Researcher: The target is the exodeoxyribonuclease 7 small subunit from Rhizobium rhizogenes.

Target sequence: MSESAKLDVSDYSFEKAVAELESIVARLERGDVALDESIAIYERGEALKKHCETLLSAAENRIEKIRLDRAGKPQGTEPLDGQ

Starting minibinder: SLAAISRALARLAKLNFRGLRAPARQIKNETKDDDVKEEAADTESETQDAIDDIEGDDDDGEDEETYKRLKSKNRRYRRLFALAFRRLLRLAAQ

Computed backbone of the complex, before any changes:
């Protein structure tokens, strides 16, 4: 039903989620919606925002882990970087 | 790239604050409670200041120094947003 679709954005790509979030923000900024509808729209915006943050944080953590593994990995005299 | 991720985070942060500013303004304009109005106005002002700070950063660099600077600012924005969002939810439940 439309209720679960409002909050279920786990399959969205980063770009799709950002595009819909921009649309939601534009609607809120125009003031074209009643307060009750603004709250519901805001909740979907929050879900999209959290999803975007999750995708970006996961990508950032993966890159940071690679850097930490290389920096914190004492291999003696064998720098094997080109596997 | 790390710079691309940082720039996407900055864009997201601006969108986040824009998304919070509008309902804060709406609550400020519509509430009958003077204390709620003041807190909503504070929230609107804080989100606007953050938007202005993000928009004023024209750095499109791709180097590690840019990444570290944007990462630090994005951490600050995330904290500010969390506090402002929690406040707004409380005010909306008024």
């Amino acid at each position: 039903m439309s209720e679960s679709a409002k909050l279920d954005v786990s399959d969205y790509s980063f770009e799709k989620a950002v595009a819909e979030l921009e649309s939601i923000v534009a609607r809120l900024e125009r003031g074209d919606v009643a307060l009750d509808e603004s709250i519901a729209i805001y909740e979907r915006g929050e879900a999209l925002k959290k999803h975007c943050e999750t995708l970006l944080s996961a990508a950032e953590n993966r890159i940071e882990k690679i850097r930490l593994d290389r920096a914190g990995k004492p291999q003696g005299t064998e720098p094997l970087d080109g596997q | 790239s790390l710079a691309a991720i940082s720039r996407a985070l900055a864009r997201l942060a601006k969108l986040n604050f824009r998304g919070l500013r509008a309902p804060a303004r709406q609550i400020k304009n519509e509430t009958k409670d003077d204390d709620v109005k003041e807190e909503a106005a504070d929230t609107e002002s804080e989100t606007q200041d953050a938007i202005d700070d993000i928009e004023g950063d024209d750095d499109d660099g791709e180097d590690e120094e840019t990444y570290k600077r944007l990462k630090s600012k994005n951490r600050r924005y995330r904290r500010l947003f969390a506090l402002a969002f929690r406040r707004l939810l409380r005010l909306a439940a008024q």

Modeller: All structures and binding effects here are computed predictions rather than experimental measurements.

Researcher: Binder Leu12, in the first helix, touches target Cys52. What does L12H do?

Modeller: Predicted binding is reduced. The binder cannot be placed reliably, but a polar ring probably suits this hydrophobic contact less well than leucine.

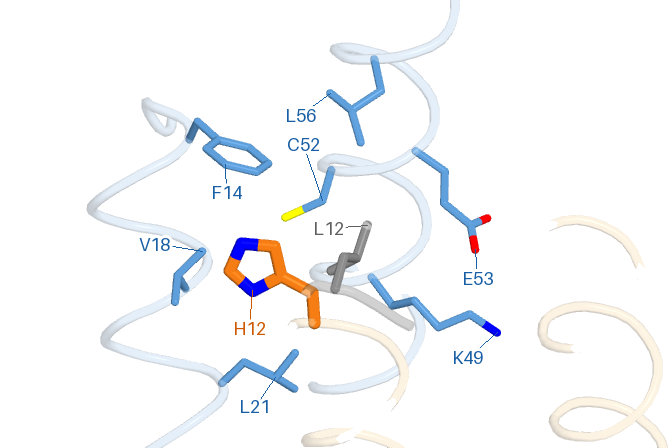
L12H near target Cys52 and Leu56, with the old side chain gray, the new one orange and target residues blue. The close-ups each come from a single predicted structure, whose polar contacts are dashed; only those that persist from model to model count as bonds in the text.

Researcher: What about L12E together with L2K, where the binder's leucine meets target Ile63?

Modeller: That scores below the incumbent, still the starting design, and its contacts are uncertain. Both mutations put charge at nonpolar contacts, so either could be responsible.

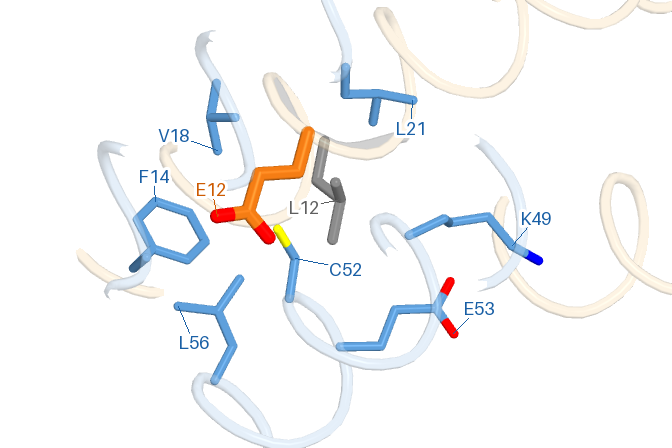
L12E overlaid on the earlier pose, near target Lys49, Cys52 and Glu53.

Researcher: Binder Ile5 lies against target Leu56, Ala59 and Glu60, and binder Tyr67, in the third helix, hydrogen-bonds to that glutamate. How do I5Y and Y67N fare together?

Modeller: They are expected to reduce affinity. No dependable structure emerges; tyrosine may crowd position 5, or asparagine may be too short for the hydrogen bond.

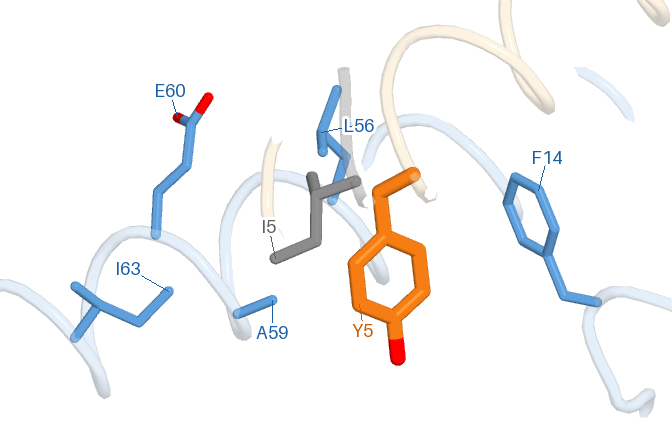
I5Y beside target Leu56, Ala59 and Glu60.

Researcher: And R21L, at a first-helix arginine that forms a salt bridge with target Glu29?

Modeller: This is expected to be a weaker binder. Its placement is unclear, but leucine cannot pair with a carboxylate, which is the likely cost.

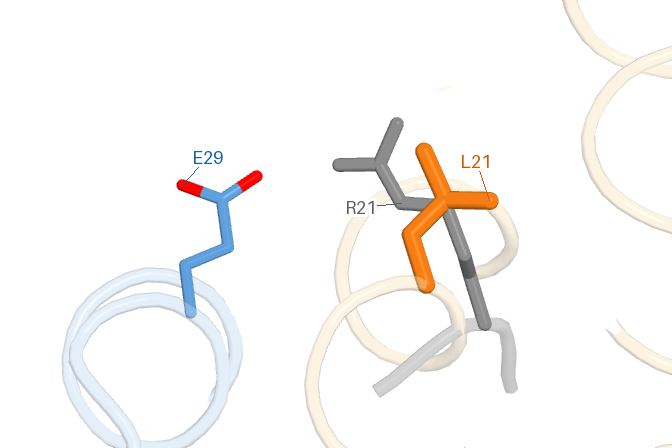
R21L beside target Glu29.

Researcher: Next door, binder Leu20 rests on target Tyr42. What happens with L20G?

Modeller: The modelled interface deteriorates, with no trustworthy arrangement to inspect. Glycine removes the side chain and may also loosen the helix.

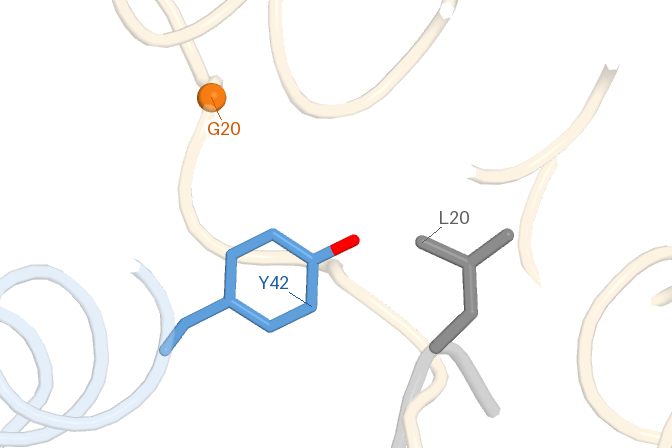
L20G overlaid on the earlier pose, near target Tyr42.

Researcher: Binder Ala22 sits against target Leu28 and Glu29. How does A22L compare?

Modeller: It scores below the incumbent. The new contacts are unresolved, though this spot plausibly has room for only a small side chain.

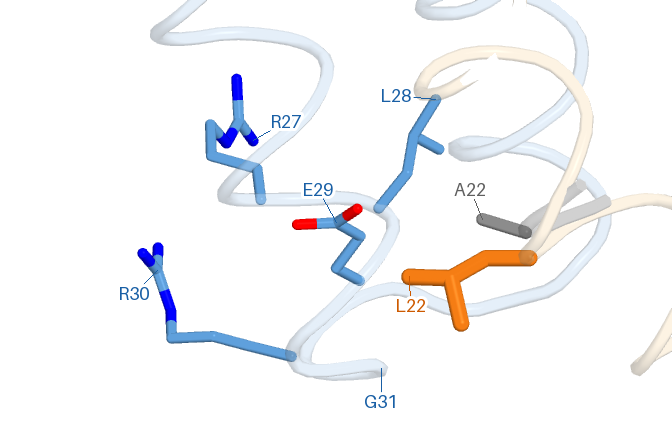
A22L overlaid on the earlier pose, near target Leu28 and Glu29.

Researcher: Suppose L2K, at the contact with target Ile63, comes with A8L, whose alanine touches target Leu56?

Modeller: Predicted binding is reduced, and the geometry is uncertain. Both designs containing L2K fall behind, which casts suspicion on the lysine, but neither isolates it.

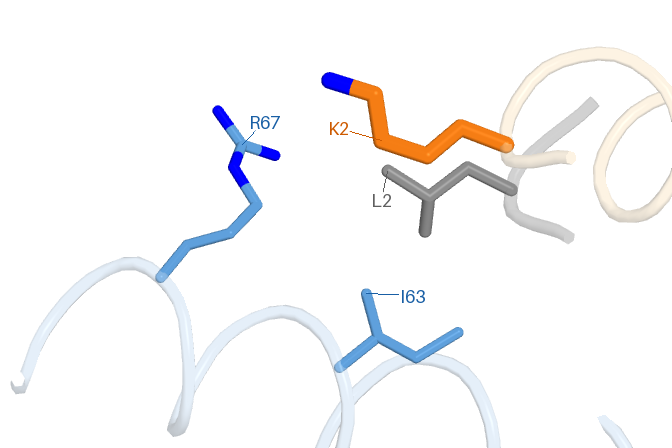
L2K overlaid on the earlier pose, near target Ile63 and Arg67.

Researcher: Binder Leu15, midway along the first helix, contacts target Leu21 and Glu22. What does L15Y give?

Modeller: An expected loss of affinity. Without a reliable complex, I can only suggest that the rigid, larger ring fits poorly.

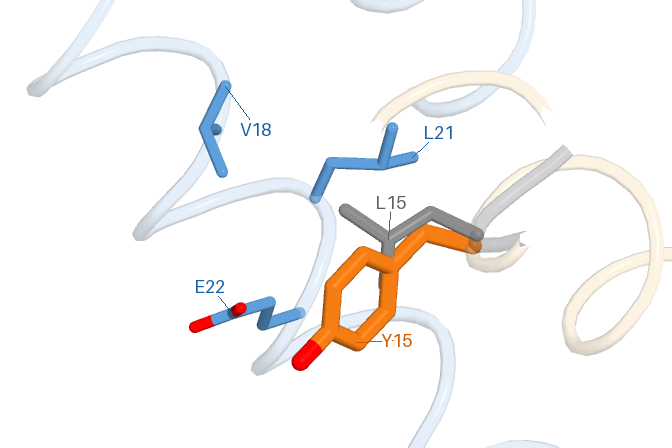
L15Y overlaid on the earlier pose, near target Val18, Leu21 and Glu22.

Researcher: And L15A at the same contact?

Modeller: It also scores below the incumbent, with no settled binding mode. Alanine probably gives up hydrophobic contact, so the two substitutions suggest that leucine's size and shape matter. The starting design stays.

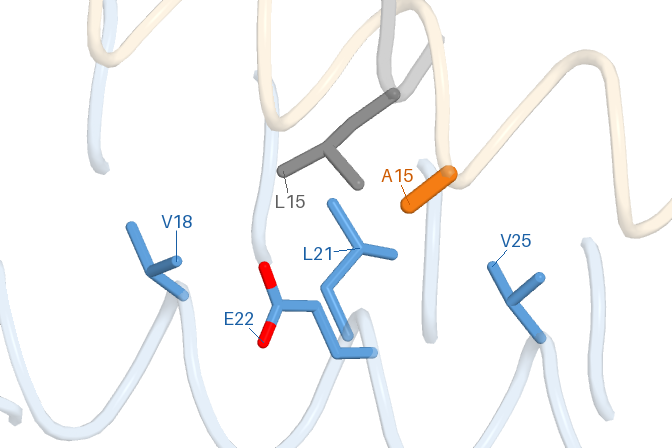
L15A beside target Leu21, Glu22 and Val25.

Researcher: On the third helix, binder Phe85 leans on target Tyr42 and Glu46. What does F85H do?

Modeller: Predicted binding is greatly improved, and this becomes the incumbent. Histidine keeps both contacts and hydrogen-bonds to both residues, while binder Leu2 gains contact with target Glu64. A ring with polar groups seems to suit this partly acidic patch better than a purely hydrophobic one.

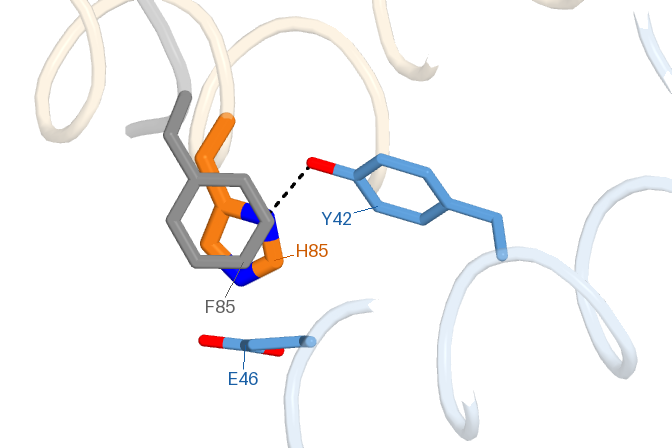
F85H beside target Tyr42 and Glu46.

Researcher: In the first helix, binder Asn16 touches target Lys49, and binder Pro23 only grazes target Leu28, Leu35, Ile39 and Tyr42. What about N16M with P23I?

Modeller: The modelled interface improves, and both are carried forward. Methionine reaches target Leu21, Tyr42, Glu46 and Lys49, with a backbone hydrogen bond to that tyrosine, while isoleucine meets target Ile39 and Tyr42. Binder Leu12 loses contact with target Glu53, and binder Tyr67 and His85 lose hydrogen bonds to target Glu64 and Tyr42, respectively. Fuller packing or removal of a helix-bending proline could explain the gain; neither mutation can be credited alone.

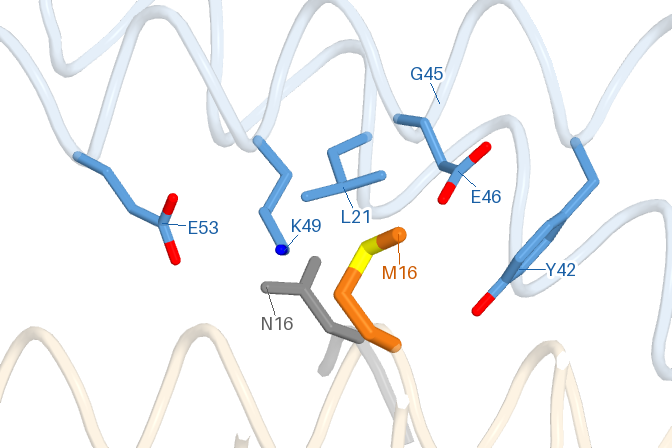
N16M among target Leu21, Tyr42, Glu46 and Lys49.

Researcher: Binder Leu12 now touches target Lys49 and Cys52, and binder Leu89, in the third helix, touches target Ile39. How does L12E with L89M fare?

Modeller: The pair is expected to reduce affinity and is dropped. Methionine adds contact with target Tyr42, as binder Tyr67 does with target Glu60. The new glutamate keeps leucine's neighbours but lies near target Glu53, so charge repulsion is a plausible cause, though not an isolated one.

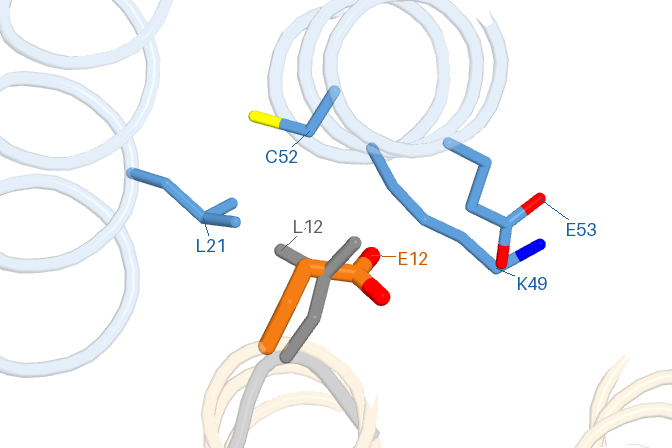
L12E beside target Lys49, Cys52 and Glu53.

Researcher: Binder Phe81, also in the third helix, now lies against target Tyr42 and Glu46. What comes of F81I?

Modeller: It is expected to enhance affinity and joins the incumbent. Isoleucine only brushes target Tyr42, so its own contacts do not explain this. Elsewhere, binder Arg78 gains a salt bridge with target Glu53, and binder Leu15 reaches target Val25. Binder Ile23 trades target Ile39 for Ser38, binder Leu12 leaves target Lys49, and binder Met16 loses its backbone hydrogen bond. Removing the ring may let the helices settle differently.

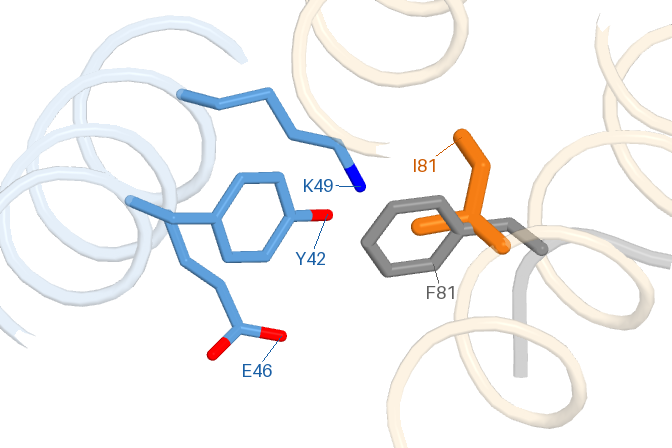
F81I near target Tyr42, Glu46 and Lys49.

Researcher: Binder Ala8 touches target Leu56. Binder Gln26, late in the first helix, touches target Leu35 and hydrogen-bonds to target Ser38 and the Val33 backbone. What do A8W and Q26W do together?

Modeller: Predicted binding is essentially unchanged, so the incumbent stays. Binder Trp8 adds target Phe14 and Val18 to its contacts, while binder Trp26 keeps target Leu35 but loses the hydrogen bonds. A gain and a loss may be cancelling.

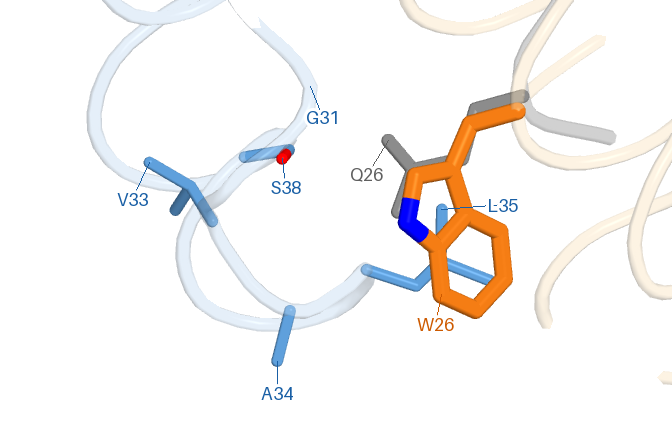
Q26W beside target Val33, Leu35 and Ser38.

Researcher: Near the binder's C-terminus, Ala92 contacts target Leu35. What about A92V?

Modeller: It scores about level with the incumbent and is not kept. Valine also reaches target Ile39, and binder Ile23 picks up target Leu28 and Ile39, but binder Arg78 loses its salt bridge. The extra packing perhaps just offsets that loss.

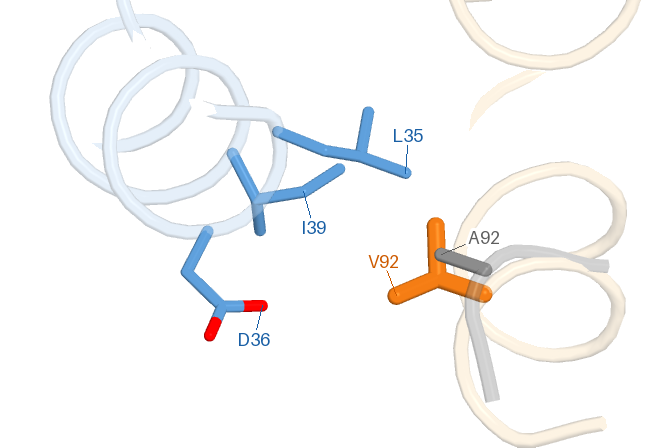
A92V beside target Leu35, Asp36 and Ile39.

Researcher: Binder Leu2 now rests on target Glu60 and Ile63, and binder His85 on target Tyr42 and Glu43. How does L2F with H85Y compare?

Modeller: Expected affinity is about the same, and neither is adopted. Both keep those contacts; phenylalanine adds target Glu64 and Arg67, and tyrosine hydrogen-bonds to target Glu43. Position 2 stays hydrophobic and position 85 stays a polar ring, which may be why the pair is tolerated.

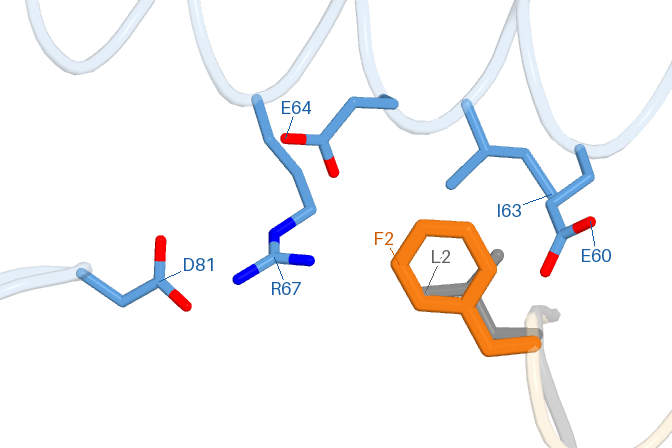
L2F beside target Glu60, Ile63, Glu64 and Arg67.

Researcher: Binder Leu12 touches target Cys52, while binder Arg18, on the same helix, lies along target Val25 and forms a salt bridge with target Glu29. What happens with L12Y and R18W?

Modeller: This is expected to be a much weaker binder. Tyrosine adds target Val18 and Lys49, and binder His85 gains a hydrogen bond to target Glu46, but tryptophan retains only target Val25. The lost salt bridge is a likely cause, although a polar ring at position 12 may contribute, as L12H suggests.

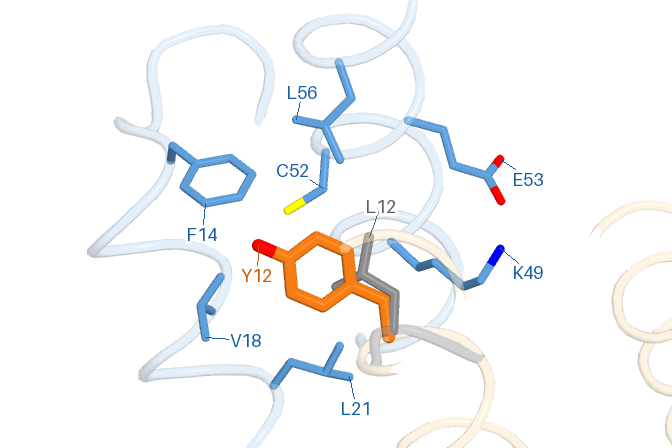
L12Y among target Val18, Lys49 and Cys52.

Researcher: Which design is best overall?

Modeller: The one carrying N16M, P23I, F81I and F85H. Its predicted binding is greatly improved over the start, and its interface is modelled with confidence.

Its sequence is: SLAAISRALARLAKLMFRGLRAIARQIKNETKDDDVKEEAADTESETQDAIDDIEGDDDDGEDEETYKRLKSKNRRYRRLIALAHRRLLRLAAQ

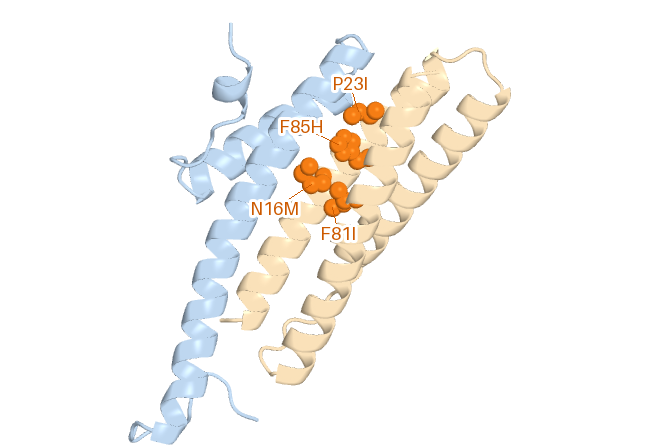
The whole final complex, with the target pale blue, the binder pale orange and side chains that differ from the start as orange spheres.

Researcher: What does this target want from a binder?

Modeller: The predictions favor a hydrophobic face along the first helix. Binder Leu2, Ile5, Leu9 and Leu12 cover the target from Cys52 to Ile63, binder Leu15 meets target Leu21, and binder Met16, Leu20 and Ile23 gather around target Tyr42. Polar contacts accompany that face: binder Arg18 and Arg21 pair with target Glu29, and binder Gln26 hydrogen-bonds to target Ser38.

On the third helix, they favor a polar ring at 85 and isoleucine over phenylalanine at 81, with binder Tyr67 and Arg78 engaging target Glu60 and Glu53.

They argue against enlarging binder Ala22 to leucine, putting glycine at 20, replacing Leu15 with alanine or tyrosine, or giving up Arg21. Every polar or charged replacement at 12 appears in a design that scores lower, as do lysine at 2 and tryptophan at 18, though mostly alongside other mutations. Added bulk often brings more contacts without improving predicted binding.